# Swapping side chains on a nanobody against a 4Fe-4S Mo/W bis-MGD-type domain-containing protein

Target, a 4Fe-4S Mo/W bis-MGD-type domain-containing protein (possibly one domain of it): MTVYKFTCIICPLSCDIEVKVENGEIKEIKGYTCPRGKEWAIEEIKNPKRVVMSVIKVKNGNMPTVSVKTTKPIPKTKIPELMKLLAEIEVEAPIKVGQIILENPLGLDTKIVATREVERA

Starting nanobody, numbered sequentially along the chain: EVQLLESGGGLVQPGGSLRLSCAASGRGISLYNLAWFRQAPGKERELVSEIKYYGRTNYADSVKGRFTISRDNSKNTLYLQMNSLKPEDTAVYYCNAEYVIGTPGPNYWGQGTLVTVSS

Folding the sequences together gives this model.
């Protein structure tokens, strides 16, 4: 039996939601005031999300790679596929901080943006 | 750079079917968003269908339910299955590939293939 505790961000009440999980199944949810809070807590258990940081290859740059990140968290289960995708792509210098490298990687609601500048060699 | 060559166009009767192919060369298409456009005489080129590099498809309302876009990255080829063809589908059909890196990424066009729907 694992108990997860969340502070709900969906409504202004900021409910303290408690979710009891056994054998990978949700057994009990309590503390929510509205259906949206319940649904949100279930999603947080079923589909944990992370902002991802990585590097990609740079062509004709003063550095061979540039650091990047996702602008929004993505499902944790998608991280291996994202890393594989990022390993296959290359971007042309120059690169500015905040430059959008790829929109909707894997169809996900996020962007890959540069977190460092790379000048042309 | 990607070079695109359409094929499969021709003359067909209303209600008939055609399958268009777009063969890509120069580079693999796995990191390209692909699309079919068409241009009828005296009209502007319009989007018919698109398929994102991650597989999501989109269709113009006028062809939804009748046309099916697909891609085979291993064969470096884009397809358009056109069923229940109507005279208003008569146009030159163009293949388009847009590289996913960049805002916008590099864009490439084929030379077109003519589809004529007439009795």
């Amino acid at each position: 039996m694992t108990v997860y505790k969340f502070t709900c961000i969906i409504c202004p009440l900021s409910c303290d939601i408690e979710v009891k999980v056994e054998n990978g199944e949700i057994k009990e949810i309590k503390g929510y005031t509205c259906p949206r809070g319940k649904e949100w807590a279930i999603e947080e258990i079923k589909n944990p999300k992370r902002v991802v940081m990585s590097v990609i290859k740079v062509k004709n740059g003063n550095m061979p790679t540039v650091s990047v990140k996702t602008t929004k968290p993505i499902p944790k289960t998608k991280i291996p596929e994202l890393m594989k995708l990022l390993a296959e792509i290359e971007v042309e210098a120059p690169i500015k901080v905040g430059q959008i490298i790829l929109e909707n990687p894997l169809g996900l609601d996020t962007k890959i943006v540069a977190t460092r500048e790379v000048e042309r060699a | 750079e990607v070079q695109l060559l359409e094929s499969g166009g021709g003359l067909v009767q209303p209600g008939g079917s055609l399958r268009l192919s777009c063969a890509a060369s120069g580079r693999g298409i796995s990191l390209y968003n692909l699309a079919w456009f068409r241009q009828a005489p005296g009209k502007e080129r319009e989007l018919v269908s698109e398929i994102k590099y991650y597989g999501r498809t989109n269709y113009a309302d006028s062809v939804k339910g009748r046309f099916t876009i697909s891609r085979d990255n291993s064969k470096n080829t884009l397809y358009l299955q056109m069923n229940s063809l109507k005279p208003e589908d008569t146009a030159v059909y163009y293949c388009n590939a847009e590289y996913v890196i960049g805002t916008p990424g590099p864009n490439y066009w084929g030379q077109g293939t003519l589809v004529t729907v007439s009795s």

All structures and binding effects described here, however plausible, are computed predictions and not measurements.

## 1. Y53K+Y99D+G102N

Q: The binder's Tyr53, in CDR2, rests against target Leu85 and Leu102 and hydrogen-bonds to the backbone of Asn104 and Leu106. In CDR3, Tyr99 grazes target Glu90, and Gly102 grazes target Ile101. What does Y53K+Y99D+G102N do?

A: The variant ranks lower and cannot be placed reliably on the target. No single swap can be blamed. The starting design remains the template, the best design so far, on which each variant is built.

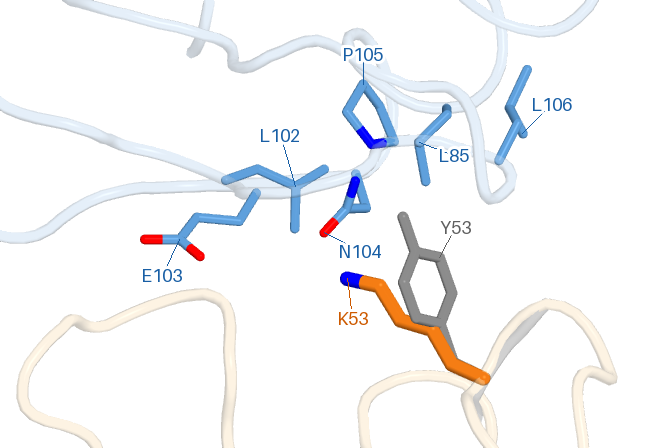
Y53K laid onto the template's pose, with the old side chain gray, the new one orange, and target residues including Leu85, Leu102 and Asn104 blue. Dashes in these pictures mark polar contacts in a single prediction; the text goes by what most predictions agree on, which may be fewer bonds.

## 2. L31A

Q: Leu31, in CDR1, lies against target Ile89. What happens when L31A shortens it?

A: This is predicted to weaken binding. No dependable complex emerges, perhaps because alanine is too short to cover the hydrophobic Ile89.

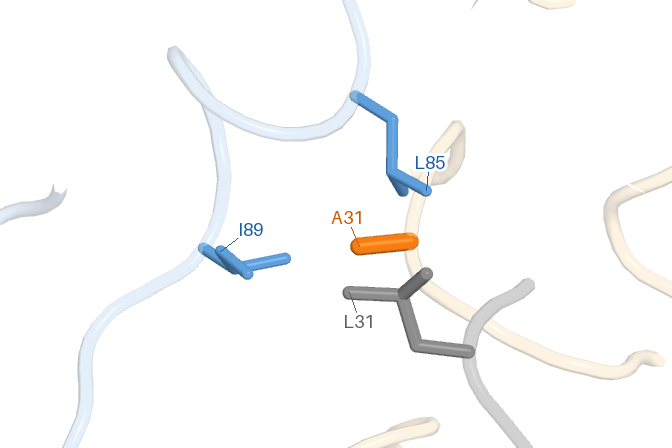
L31A beside target Leu85 and Ile89.

## 3. L31I+R56V+I101L

Q: Binder Leu31 meets target Ile89, CDR2's Arg56 brushes target Gly107, and CDR3's Ile101 nestles among target Ile89, Val91 and Leu102. How does L31I+R56V+I101L fare?

A: It is a poorer predicted binder, with uncertain placement. Leucine and isoleucine differ in branching, so shape may matter, though losing the arginine could also be responsible.

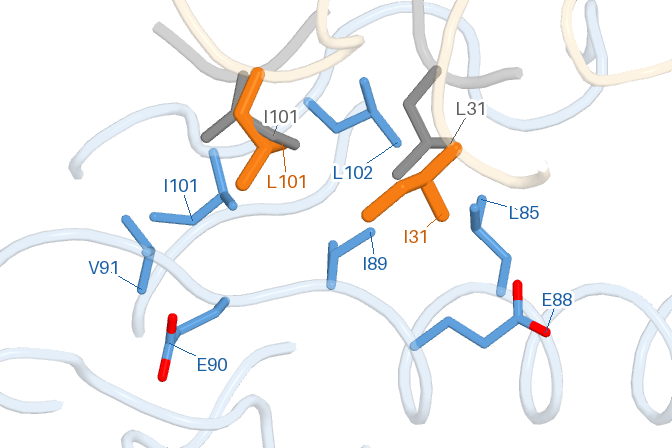
I101L and L31I near target Ile89, Val91 and Leu102.

## 4. Y53I

Q: Binder Tyr53 combines leucine packing with hydrogen bonds to the target backbone. What does Y53I do?

A: The swap is predicted to be damaging, and the binder's position becomes unclear. Isoleucine is hydrophobic, but tyrosine's reach and hydroxyl are probably missed.

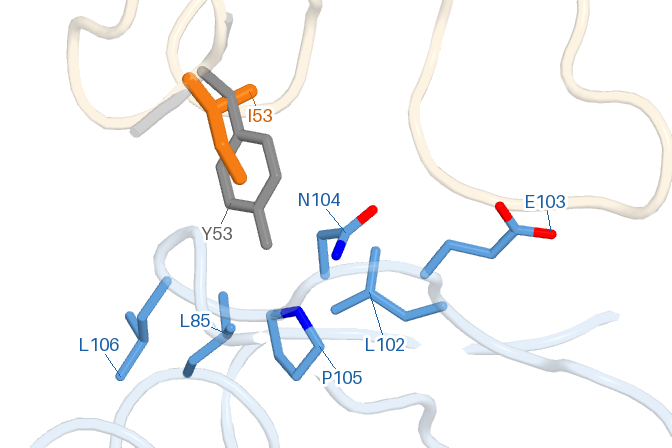
Y53I laid onto the template's pose, near target Leu102, Asn104 and Leu106.

## 5. L31S

Q: What if L31S puts a small polar residue where binder Leu31 touches target Ile89?

A: Predicted binding weakens, and no clear docking arrangement remains. Like alanine, serine likely offers too little nonpolar surface.

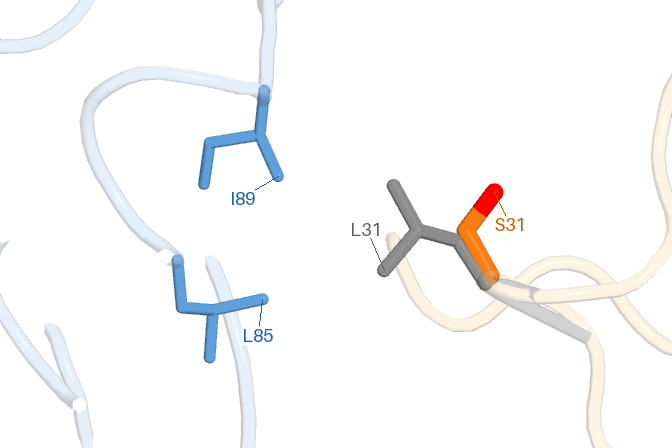
L31S laid onto the template's pose, beside target Leu85 and Ile89.

## 6. Y53M

Q: Y53M offers a long, flexible side chain where binder Tyr53 meets target Leu85, Leu102 and the nearby backbone. How does it compare?

A: It ranks lower, without a trustworthy pose. Methionine suits leucine neighbours but presumably cannot replace tyrosine's hydrogen bonding.

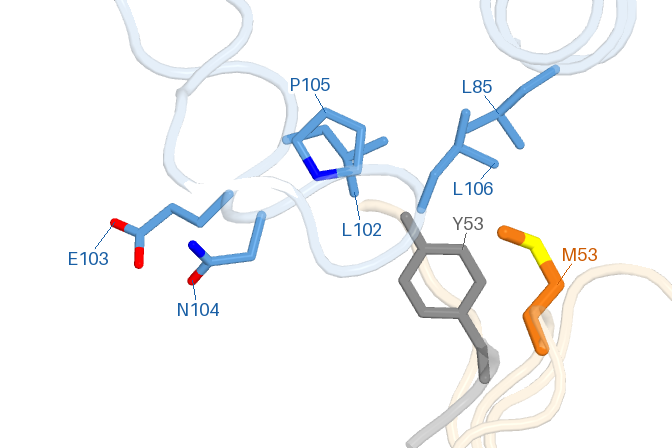
Y53M near target Leu85, Leu102 and Asn104.

## 7. G102Q

Q: Binder Gly102 only skims target Ile101. What comes of adding a side chain with G102Q?

A: This is predicted to strengthen binding greatly, and the variant becomes the template. Gln102 lies against target Val91 and Glu92 and hydrogen-bonds to the Glu92 backbone, while its own backbone bonds to that of target Ile101. These links plausibly anchor CDR3. Binder Tyr53 also gains a bond to the target's Glu103 backbone, giving up Leu85 and its bond to Leu106.

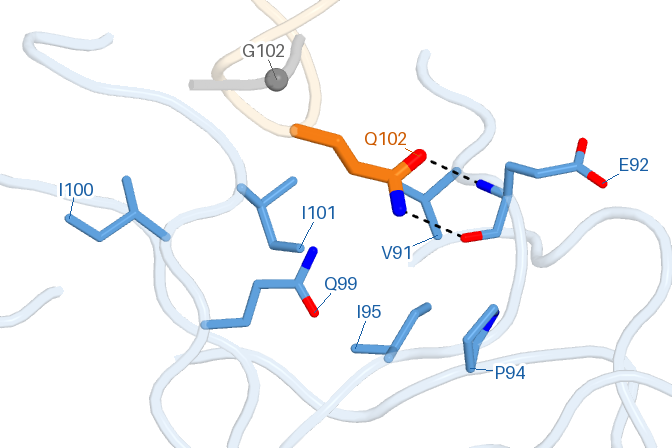
G102Q with target Val91, Glu92 and Ile101.

## 8. Y53M

Q: Binder Tyr53 now touches target Leu102 and bonds to the backbone of Glu103 and Asn104. What does Y53M do in this setting?

A: It ranks far lower, and its contacts cannot be assigned with confidence. Binder Gln102 apparently does not make up for losing the tyrosine.

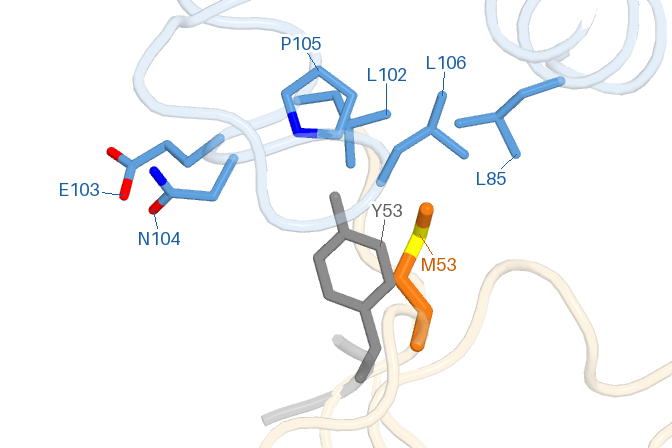
Y53M near target Leu102, Glu103 and Asn104.

## 9. Y54F

Q: Tyr54, in CDR2, leans on target Asn104 and Gly107. What happens when Y54F removes its hydroxyl?

A: The swap is predicted to be tolerated, ranking about level, and the template keeps tyrosine. Phenylalanine makes the same contacts, suggesting that the ring does the work.

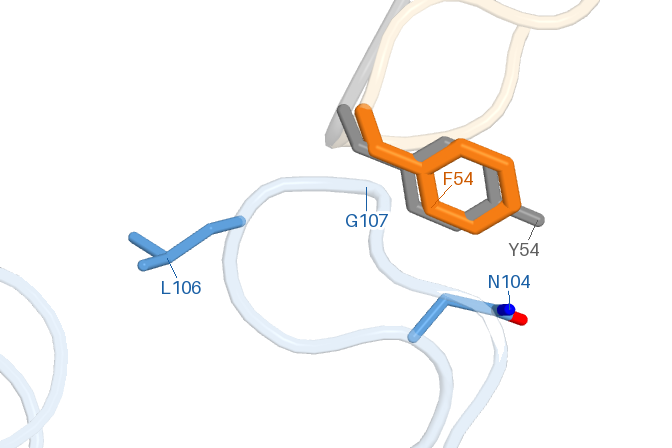
Y54F beside target Asn104, Leu106 and Gly107.

## 10. L31F

Q: In this template, binder Leu31 scarcely reaches target Leu85 and Ile89. How does L31F fare?

A: It is a better predicted binder and is carried forward. Phe31 presses against target Leu85, Glu88 and Ile89. The larger ring probably fills space at the end of the target's helix that leucine leaves open.

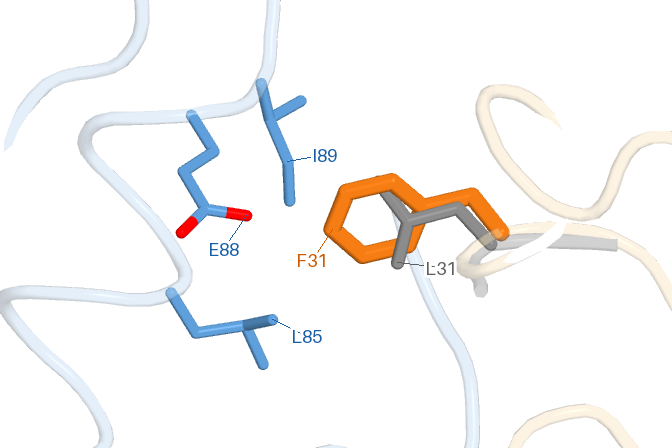
L31F with target Leu85, Glu88 and Ile89.

## 11. F31L+Y53N+I101Q

Q: Binder Phe31 covers that helix end, Tyr53 holds target Leu102 through Asn104, and binder Ile101 touches target Ile89. What follows from F31L+Y53N+I101Q?

A: Binding is predicted to weaken sharply, with no settled pose. Undoing L31F likely contributes, and the two amides may suit their hydrophobic neighbours poorly.

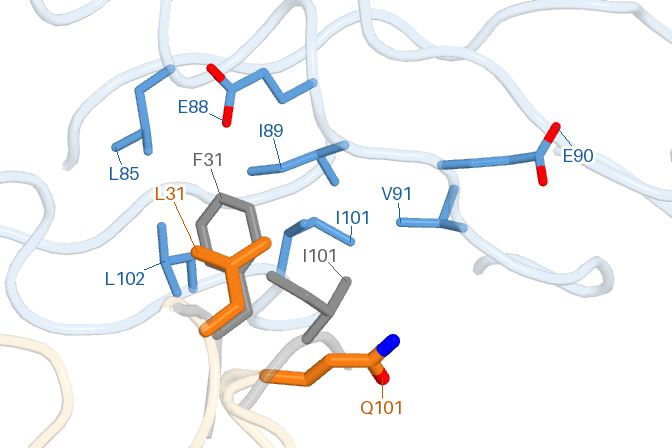
I101Q and F31L laid onto the template's pose, near target Leu85, Ile89 and Val91.

## 12. Y53N+I101A+T103K

Q: Binder Tyr53 and Ile101 contact target Leu102 and Ile89 respectively, while CDR3's Thr103 grazes target Ile100 and Glu103. What does Y53N+I101A+T103K do?

A: The combination is predicted to be severely damaging, leaving the interface unresolved. Lost packing is a plausible cause, but the swaps cannot be separated.

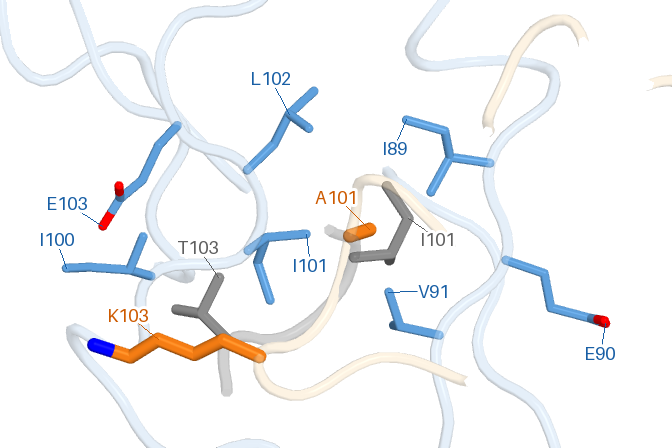
I101A and T103K near target Ile89, Ile100 and Glu103.

## 13. Q102Y

Q: Binder Gln102 engages target Val91, Glu92 and Ile101. What if Q102Y puts a ring there?

A: The variant ranks far lower. Tyrosine keeps the packing and backbone bond with target Glu92 but loses Val91 and the backbone pairing with Ile101. Its bulk may keep the loop from seating closely.

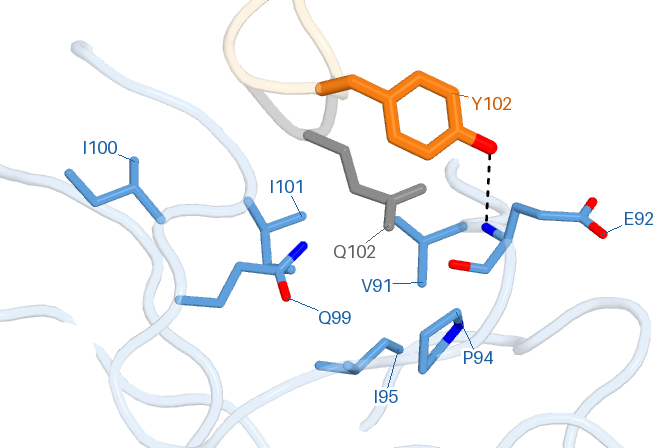
Q102Y with target Val91, Glu92 and Ile101.

## 14. Y99F

Q: Binder Tyr99 has no lasting target contact in this template. Does Y99F matter?

A: Predicted binding is essentially unchanged, and the template stays. Phe99 also makes no stable contact, which may explain the indifference, although binder Phe31 loses its packing with target Glu88.

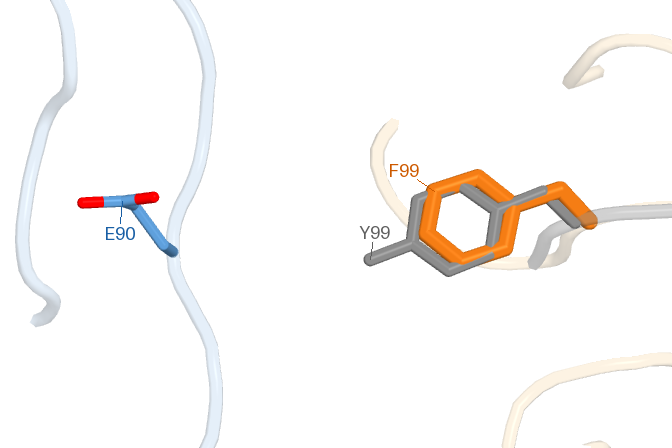
Y99F near target Glu90.

## 15. F31I+Y53L+I101P

Q: Binder Phe31 and Ile101 share target Ile89, and Tyr53 sits on target Leu102. How does the nonpolar set F31I+Y53L+I101P compare?

A: It is a much poorer predicted binder, lacking a reliable pose. Hydrophobicity alone seems insufficient: both rings and a hydroxyl disappear, and proline may distort CDR3.

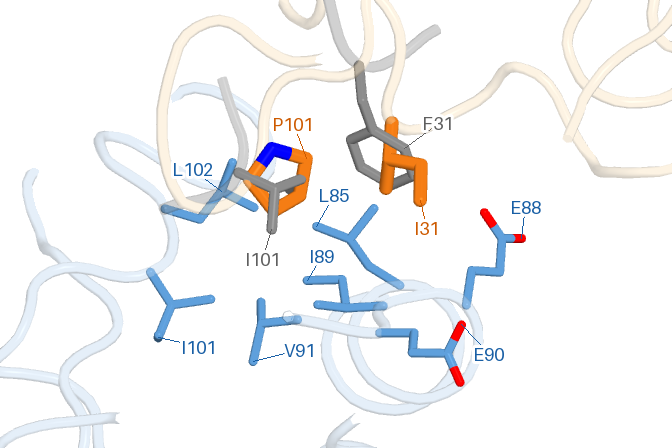
F31I and I101P near target Leu85, Ile89 and Val91.

## 16. Y53W+V100D+Q102G

Q: Binder Tyr53 and CDR3's Val100 both touch target Leu102, while Gln102 bonds to the target backbone. What does Y53W+V100D+Q102G bring?

A: It ranks far lower, with no convincing placement. Returning to glycine probably costs much, and aspartate may sit badly against leucine. Tryptophan's own effect is unknown.

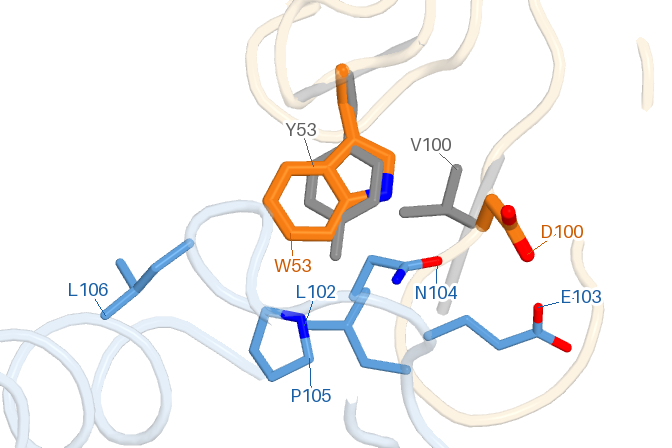
Y53W and V100D laid onto the template's pose, near target Leu102, Glu103 and Asn104.

## 17. Q102E

Q: Binder Gln102 lies against target Val91 and Glu92. What happens when Q102E keeps its shape but adds a charge?

A: This is predicted to weaken binding greatly. Glu102 holds no persistent contact, though binder Tyr54 picks up target Leu106. Glutamate's side chain cannot donate a hydrogen bond and may be repelled by target Glu92.

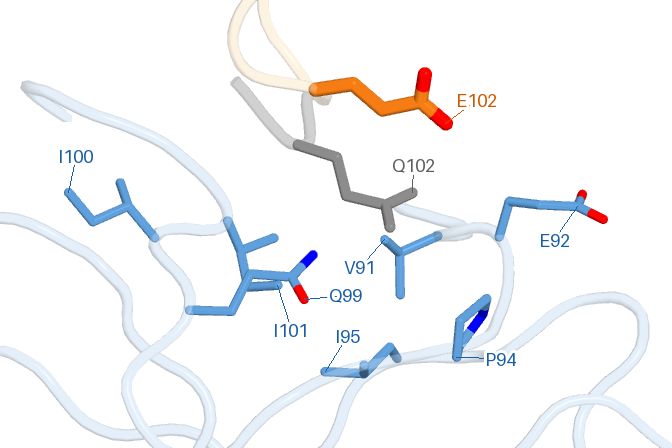
Q102E with target Val91, Glu92 and Ile101.

## 18. S30K+I101V+N107S

Q: Ser30 in CDR1 and Asn107 in CDR3 make no regular target contact, and binder Ile101 touches target Ile89. How does S30K+I101V+N107S fare?

A: The set is predicted to be advantageous, and all three swaps enter the template. Lys30 lies along target Glu88 and forms a salt bridge with it, Val101 keeps the Ile89 contact, and Ser107 stays unengaged. The charge pair is a likely reason, but no variant isolates it.

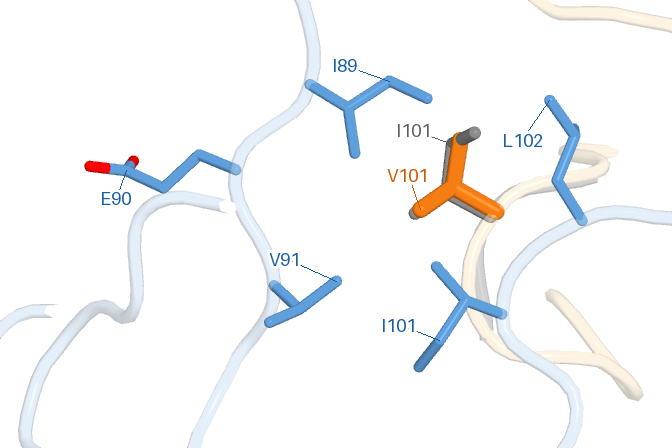
I101V near target Ile89, Val91 and Leu102.

## 19. F31I+Y99A+V100R

Q: Binder Phe31 covers target Leu85, Glu88 and Ile89, Tyr99 brushes target Glu90, and Val100 meets target Leu102. What does F31I+Y99A+V100R do?

A: It ranks lower. Ile31 keeps target Leu85 and Ile89 but not Glu88, Ala99 has no stable contact, and Arg100 trades target Leu102 for a salt bridge with Glu103. The new charge pair apparently does not repay the lost packing.

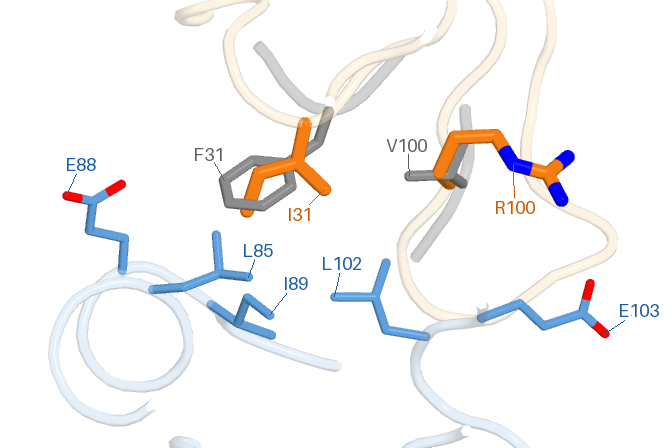
F31I and V100R near target Leu85, Ile89, Leu102 and Glu103.

## What this target wants

The best design is variant 18, carrying S30K+L31F+I101V+G102Q+N107S, a far better predicted binder than the start: EVQLLESGGGLVQPGGSLRLSCAASGRGIKFYNLAWFRQAPGKERELVSEIKYYGRTNYADSVKGRFTISRDNSKNTLYLQMNSLKPEDTAVYYCNAEYVVQTPGPSYWGQGTLVTVSS

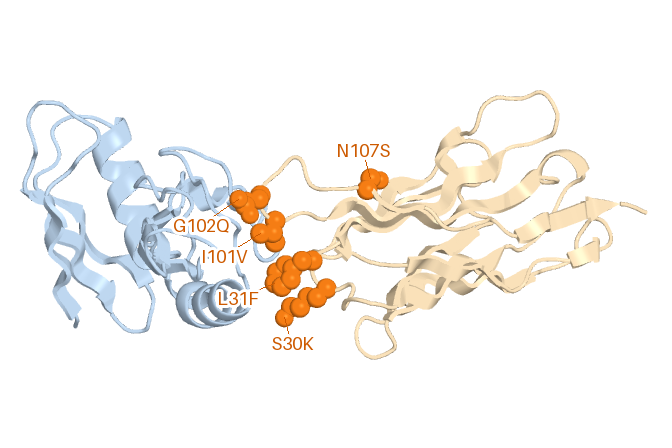
The final complex, target pale blue and binder pale orange, with side chains that differ from the start as orange spheres.

The predictions favor hydrophobic packing combined with hydrogen bonds to the target's backbone. The clearest preferences in the binder are glutamine at 102, linking target Val91, Glu92 and Ile101; tyrosine at 53, spanning target Leu102 to Asn104; and phenylalanine at 31, covering target Leu85, Glu88 and Ile89.

Less certain, because they are tested only in combinations, are aliphatic residues at binder positions 100 and 101 and a lysine at 30 facing target Glu88. Either tyrosine or phenylalanine serves at binder positions 54 and 99.

The predictions disfavor small residues at binder position 31, isoleucine or methionine at 53, and glycine, tyrosine or glutamate at 102. Charged residues at 100 are also suspect, even when they form a salt bridge.